Substitutions in a nanobody against a MaoC-like dehydratase domain protein

The target is the N-terminal of MaoC-like dehydratase domain-containing protein from Betaproteobacteria.

Target sequence: MRERDPARVDPVRMIECAYDVPTYLDYASVVSKDPQTLGLRKLESDNPFLYEYELATPIQVFGLETRRIAMASGALLAALDDVKPQTIAERLKIEEPIRDDAFKYMAMRVVHHTLEQVSGVKETINTVISLEVSTVITHPGKVLAGCSYRVNTF

Starting nanobody, numbered sequentially along the chain: DVQLVESGGGLVQAGGSLRLSCAASGFTFPPPISYWGRQAPGKGREWVSGIDVILGITAYASSVKGRFTISRDNAKNTLYLQMNNLKPEDTALYYCARSATYEILEDDDYWGQGTQVTVSS

The predicted pose of the binder on its target:
Amino acid sequence: MRERDPARVDPVRMIECAYDVPTYLDYASVVSKDPQTLGLRKLESDNPFLYEYELATPIQVFGLETRRIAMASGALLAALDDVKPQTIAERLKIEEPIRDDAFKYMAMRVVHHTLEQVSGVKETINTVISLEVSTVITHPGKVLAGCSYRVNTF
Amino acid sequence: DVQLVESGGGLVQAGGSLRLSCAASGFTFPPPISYWGRQAPGKGREWVSGIDVILGITAYASSVKGRFTISRDNAKNTLYLQMNNLKPEDTALYYCARSATYEILEDDDYWGQGTQVTVSS
Repeated sequence: MRERDPARVDPVRMIECAYDVPTYLDYASVVSKDPQTLGLRKLESDNPFLYEYELATPIQVFGLETRRIAMASGALLAALDDVKPQTIAERLKIEEPIRDDAFKYMAMRVVHHTLEQVSGVKETINTVISLEVSTVITHPGKVLAGCSYRVNTF
Repeated sequence: DVQLVESGGGLVQAGGSLRLSCAASGFTFPPPISYWGRQAPGKGREWVSGIDVILGITAYASSVKGRFTISRDNAKNTLYLQMNNLKPEDTALYYCARSATYEILEDDDYWGQGTQVTVSS
């Protein structure tokens, strides 16, 4: 079920790539401006582009429980404790990480991809929706896993 | 090939203004974060300002907030930094960067070569 109304969005389904880009953008706009209307409490973050929130009630995603989510450029992610990123990547069927070394993990799998030519104006709209698993230096010991909803024009 | 080309630097008196530009090309997938960094002589790299390419949400280092404004022209794939009320402390090599992750100042980010800004007292 597709709900453009941000108050009807289920963050678990968004984290699982069950929505589309317009729905993500509407939701993200409300989260950034007025998160308490969606039951979210803004947390302090040392990362200027990882906007962190606490949910009033824990959620279950990818076989783990958490009350922490993060919004980033085009993404909604769960912040997961006590798990290796490789374990989550296996659950999400991500076969090869982009980076897997002593300092950083990053992996993704595209679940929806379209390329659309805009009639009459030589532009291509590129839509990519992906499952992601990553670590960040500002959140030691945590795994960020969820979905990105991205569009560009070229 | 990915390219980031900065321009708009120069010499300006304290209290003056400059507008920096960064033209980008060669990206296949959208990088989530576009940002400006700077490096003064004898100092480490410092994050200045960034913009979420998709949401248009901006962030600023406390040292420049209220004086600098980041913006983007999607049609030109160009990032801008409007710098007002410049101070001698703003003297640095300014460079633009694009990140495919949720972090800034990473060694494997895409970096431009930089444009020099010098603010005289």

Every structure here is computed, and every outcome reflects a predicted interface score rather than a measured affinity.

1. We begin with Y102P in the nanobody's CDR3. The tyrosine lies against target A72 and L77, hydrogen-bonds to E132 and R150, and binds N47 through its backbone. The modelled interaction gets weaker, so the starting sequence remains our working design. Proline keeps the N47 bond and touches target F49, L50, A72 and V136, but the bonds to E132 and R150 go, as does one from binder P32 to target S73. Those polar losses may outweigh the new nonpolar contact.

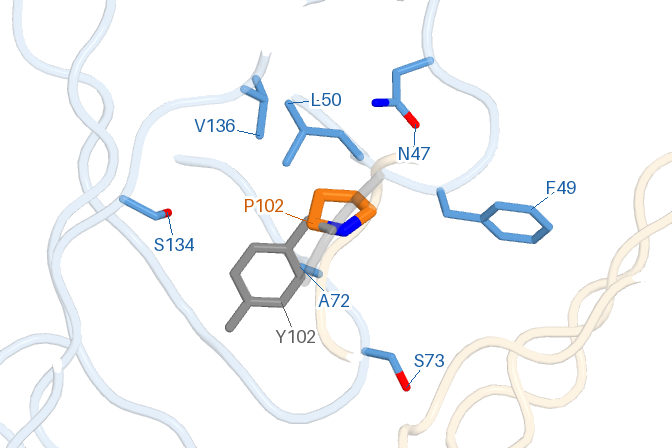
Y102P beside target N47, F49, L50 and A72, with the old side chain gray, the new one orange and target residues blue. Only one of the repeated predictions is pictured each time, with dashes for its possible hydrogen bonds; a bond that most other predictions lack is treated as absent in the text.

2. Y102L replaces the same tyrosine, with its bonds to target E132 and R150, by leucine. Computed binding is about level, and the tyrosine stays. Leucine retains the backbone bond to N47 and rests against A72 and V136. The tyrosine's side-chain hydrogen bonds thus appear dispensable, at least when a flexible hydrophobic group fills the space.

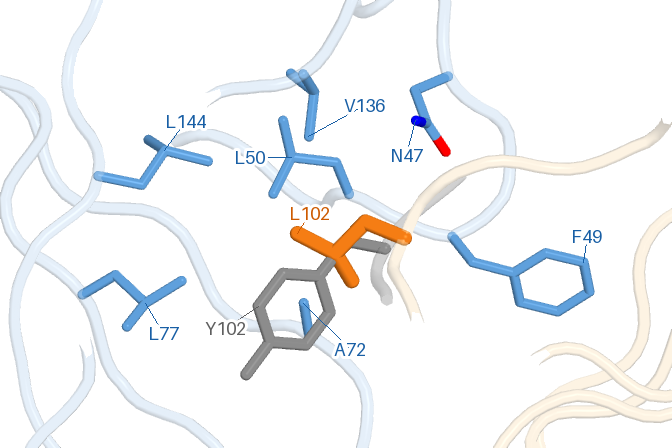
Y102L among target N47, A72, L77 and V136.

3. This mutant combines P30Q and P32H in CDR1 with I104R in CDR3. On the target, P30 touches R150 and N152, P32 touches R150 and bonds to S73, and I104 meets F49. The result is a far poorer predicted binder, which cannot be placed reliably on the target. Removing prolines may loosen CDR1, and arginine may suit F49 badly, but we cannot separate these effects.

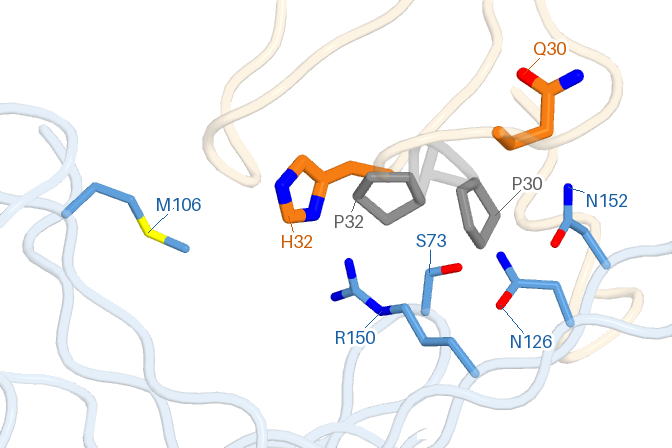
P30Q and P32H, laid onto the earlier design's pose, near target S73, R150 and N152.

4. P30W alone puts a large aromatic ring where proline meets target R150 and N152. By the score it is a tie, and the working design is unchanged. Tryptophan reaches target M106, E132 and R150, while binder F29 loses its contact with target V128. The position seems to tolerate bulk, with gains and losses roughly cancelling.

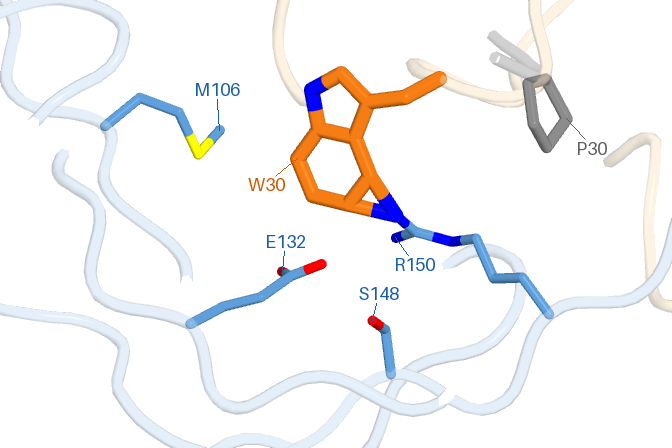
P30W near target M106, E132 and R150, with the old binder laid onto the new pose.

5. Next is I33S, at a CDR1 isoleucine that leans on target F49. Computed binding goes down sharply, and no dependable binding geometry emerges. Binder W47, A59 and I104 also gather around F49 in the working design, so a small polar serine probably leaves a gap in an important hydrophobic cluster.

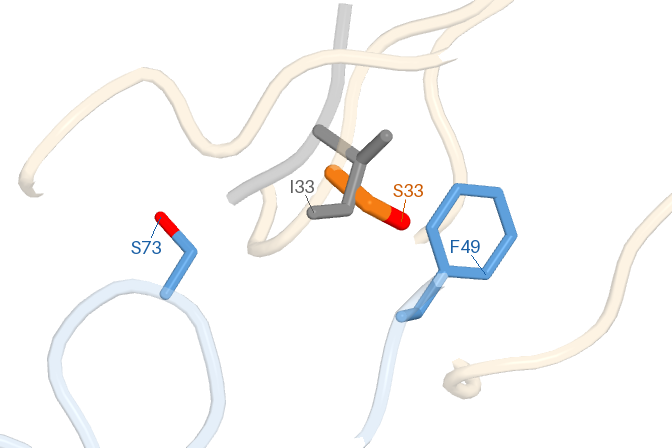
I33S with target F49 and S73.

6. G50K and L55R in CDR2 arrive together with Y102F. G50 only grazes target F49, L55 touches target A28, and Y102 bonds to target N47, E132 and R150. This mutant is far inferior by the score, and its placement is uncertain. Since leucine is tolerated at 102, the long, charged side chains near nonpolar surface are the likelier cause, though neither is tested alone.

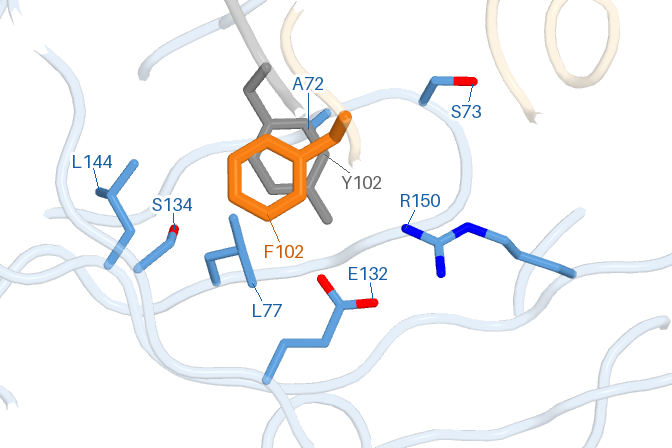
Y102F surrounded by target A72, L77, E132 and R150.

7. Now take D52I, I54L and E103D. Binder D52 hydrogen-bonds to target S73, I54 sits against target G74, and E103 forms a salt bridge with target K104 while contacting V136 and I137. The modelled interaction weakens, leaving no trustworthy pose to inspect. Losing the S73 bonds is one plausible cost, but any of the three substitutions could contribute.

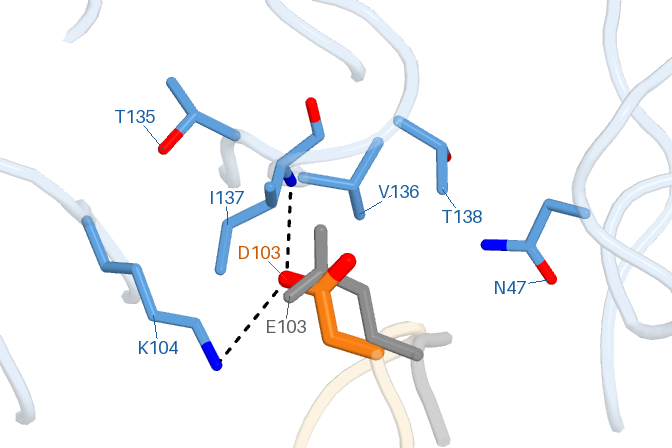
E103D near target K104, V136 and I137.

8. V53I slightly enlarges a CDR2 residue that just brushes target S73. Predicted binding holds steady, and valine is retained. Isoleucine makes the same marginal contact, which suggests that the extra carbon finds nothing useful to cover.

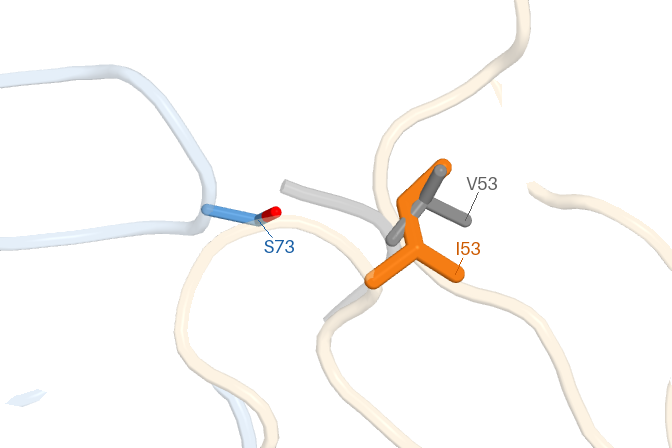
V53I next to target S73.

9. I57F places an aromatic ring where a CDR2 isoleucine rests on target Y51. The mutant is neither a better nor a poorer predicted binder, and is not kept. Phenylalanine holds on to Y51 and adds target S32. Either hydrophobic side chain apparently serves, and an added contact need not bring an advantage.

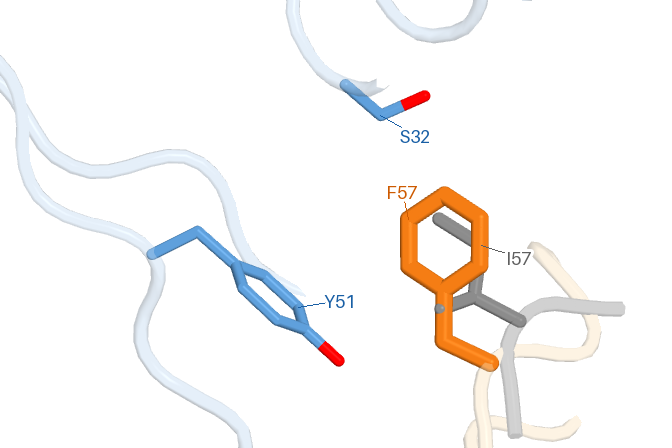
I57F with target S32 and Y51.

10. I54L now appears by itself, moving the branch point of the side chain that lies against target G74. Computed binding goes down. Leucine touches target L25 and S73 instead. Among other shifts, binder P32 loses its bond to target S73 and binder A59 leaves target F49. As the two isomers are similarly hydrophobic, shape is probably what matters here.

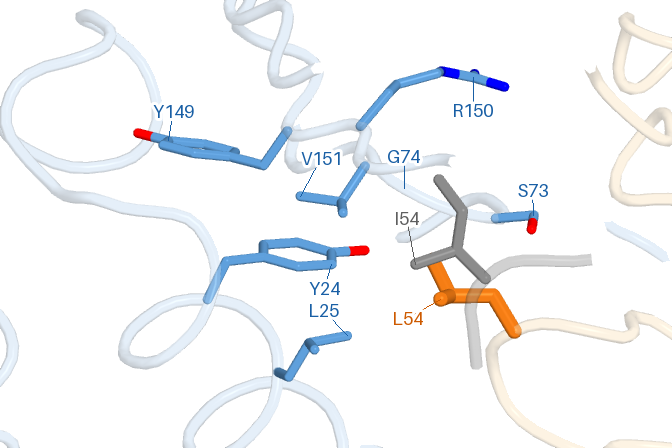
I54L near target L25, S73, G74 and R150.

11. A100R introduces a long, charged side chain at a CDR3 position with no consistent target contact. The modelled interaction gets stronger, and this mutant becomes the working design. Arginine has no consistent contact either, so direct interactions do not explain the gain. Binder E106 acquires a salt bridge to target K104 as binder T101 loses touch with that lysine, hinting at an indirect effect on the loop.

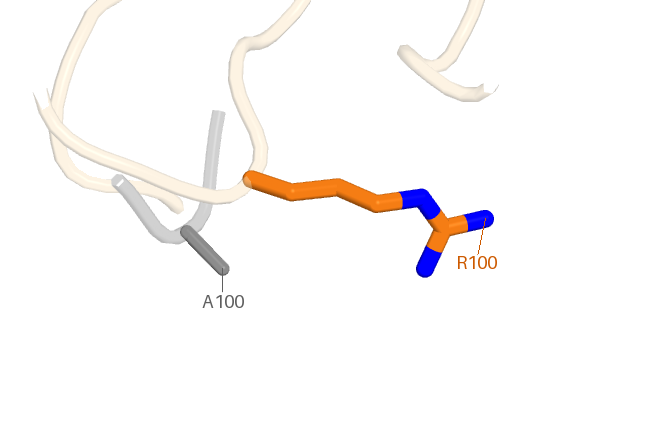
A100R, with no target residue close enough to be drawn.

12. On that background come T28F, F29M and E103D. In the working design, the T28 backbone bonds to target N152, F29 skims target N126, and E103 pairs with target K104. This is a better predicted binder, and all three substitutions are carried forward. F28 lies against target H113 and makes a backbone bond to N126, while M29 reaches target M108 and V128. D103 preserves the salt bridge and the contacts with target V136 and I137. A closer CDR1 fit may be responsible, although no substitution is isolated.

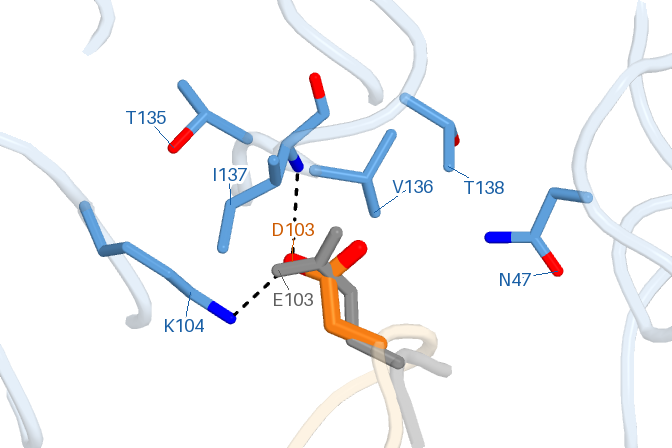
E103D alongside target K104, V136, I137 and T138.

13. Y102P returns in this new setting, where the tyrosine touches target A72, L77 and V136 and still bonds to N47, E132 and R150. Computed binding goes up, and proline joins the working design. It keeps the N47 backbone bond and nestles against F49, L50 and A72. Binder P32 and D52 lose hydrogen bonds, but binder F28 gains contact with target N126 and F154 and a backbone bond to N152. The substitution that hurt the starting design helps here, perhaps because the altered loops can settle differently around a rigid proline.

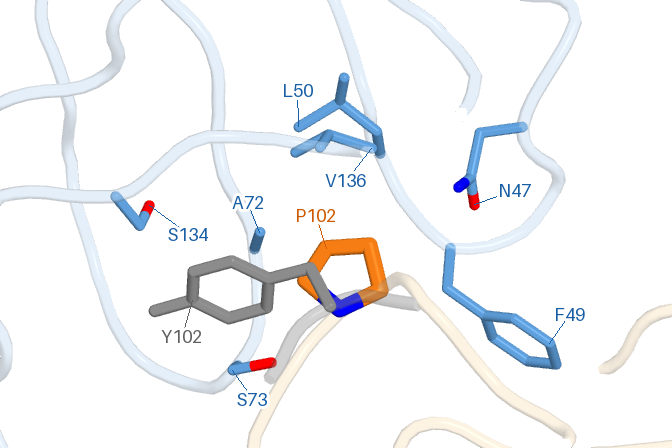
Y102P with target N47, F49, L50 and A72.

14. Consider I51V, R100Y and D103R together. I51 lies at the fringe of target F49, the R100 backbone now bonds to target S73, and D103 pairs with target K104. The modelled interaction becomes much weaker, with no reliable arrangement of the complex. A positive charge facing K104 is a natural suspect, though the other two substitutions may share the blame.

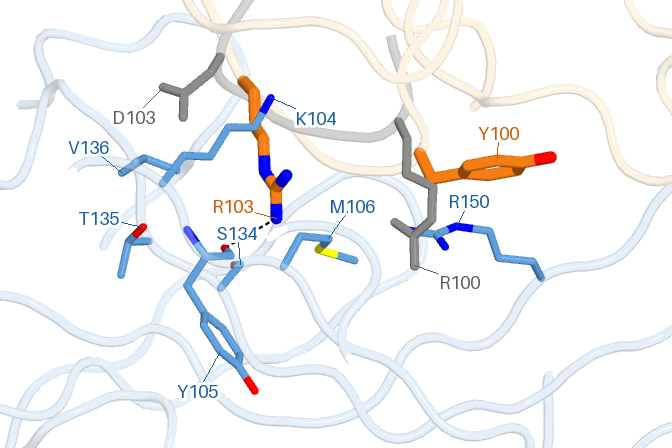
D103R and R100Y near target K104, M106, V136 and R150.

15. D103Y changes only the aspartate, which bridges to target K104, touches V136 and I137, and bonds to the I137 backbone. By the score, the mutant is greatly inferior. Tyrosine lies instead among target L50, A72, L77, V136 and L144 and bonds to S134, while binder F28 loses its recently gained contacts. New hydrophobic contact apparently cannot replace an acid that engages both a lysine and the target backbone.

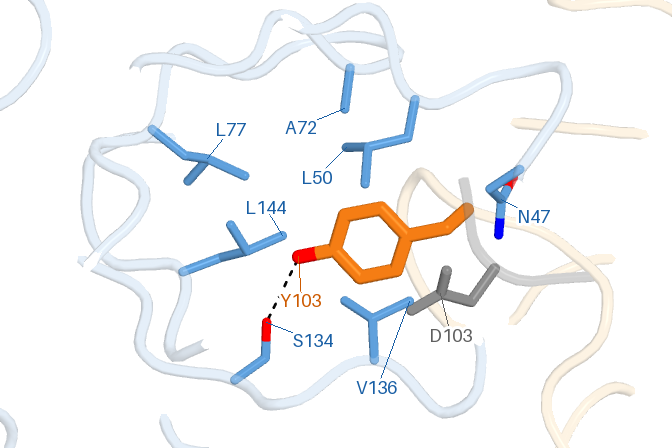
D103Y among target L50, A72, L77, S134 and V136, with the old binder laid onto the new pose.

16. D52F alters a CDR2 aspartate that by now has only glancing contact with target Y51 and S73. Computed binding falls steeply. Phenylalanine presses against both residues, and binder L55 loses its contact with Y51. These modest changes hardly explain so large a drop, though the ring may crowd a site better suited to a small polar group.

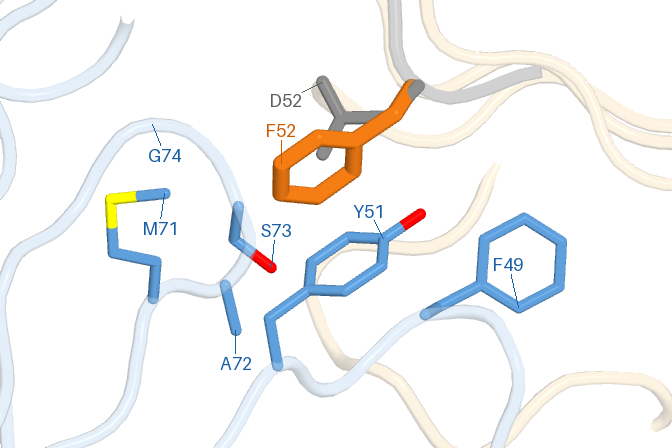
D52F beside target F49, Y51, M71 and S73.

17. R100N shortens and neutralizes the residue whose backbone bonds to target S73. The modelled interaction is essentially unchanged, so arginine stays. Asparagine keeps that bond and adds one to target R150. At this stage, then, position 100 does not seem to need a positive charge.

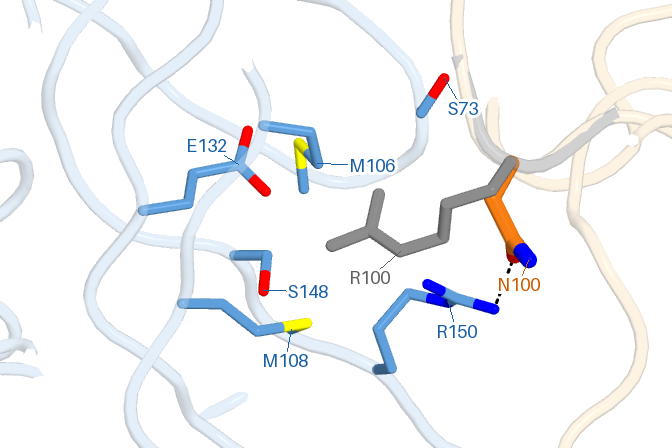
R100N near target S73, E132 and R150.

18. I51K puts a charge into CDR2 where isoleucine has only faint contact with target F49. It gives a poorer predicted binder and is set aside. Lysine is equally peripheral to F49, while binder I54 loses contact with target R150. This isoleucine usually points into a nanobody's core, so lysine may disturb the support beneath the loop.

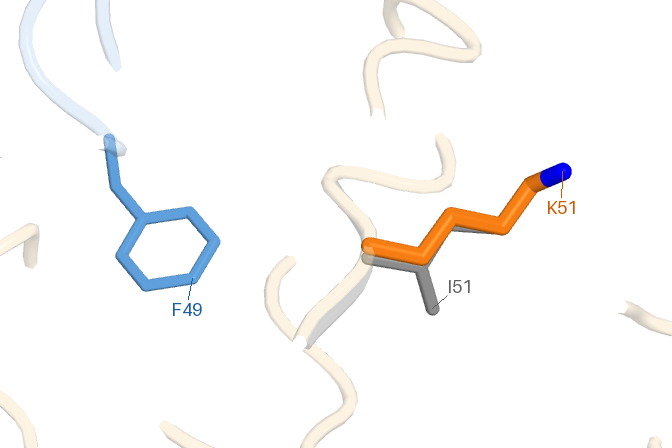
I51K with target F49.

The best design overall is mutant 13, carrying T28F, F29M, A100R, Y102P and E103D. It is a far better predicted binder than the start, and its interface is modelled with confidence.

Final sequence: DVQLVESGGGLVQAGGSLRLSCAASGFFMPPPISYWGRQAPGKGREWVSGIDVILGITAYASSVKGRFTISRDNAKNTLYLQMNNLKPEDTALYYCARSRTPDILEDDDYWGQGTQVTVSS

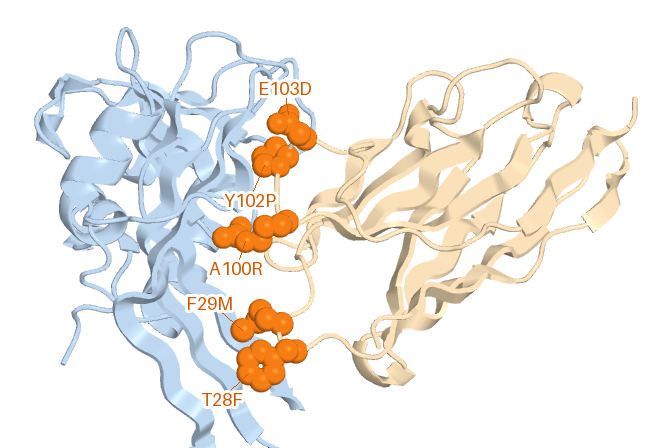
The whole final complex, with the target pale blue, the binder pale orange and side chains that differ from the start as orange spheres.

So what does this target want from a binder? The predictions favor hydrophobic cover for target F49, supplied by binder I33, W47, A59, P102 and I104, with the most direct evidence for I33. They also favor an acid at binder position 103, where either aspartate or glutamate engages target K104 and the I137 backbone. Binder E106 and D108 add salt bridges to target R99, though neither is tested by substitution.

In CDR1, the favored design lays F28 and M29 across the target strands bearing H113, N126, V128 and N152. Binder position 102 keeps a backbone bond to target N47 and a nonpolar contact with A72, but proline is favored there only after the substitutions at 28, 29, 100 and 103. Binder positions 30, 53 and 57 accept the larger hydrophobic residues tried, and 100 accepts asparagine, all without predicted gain.

The predictions argue against serine at 33, an aromatic ring at 52 or 103, lysine at 51 and leucine at 54. Above all, they favor keeping the cluster around target F49 and the salt bridge to target K104 intact, and judging other substitutions in the background where they will be used.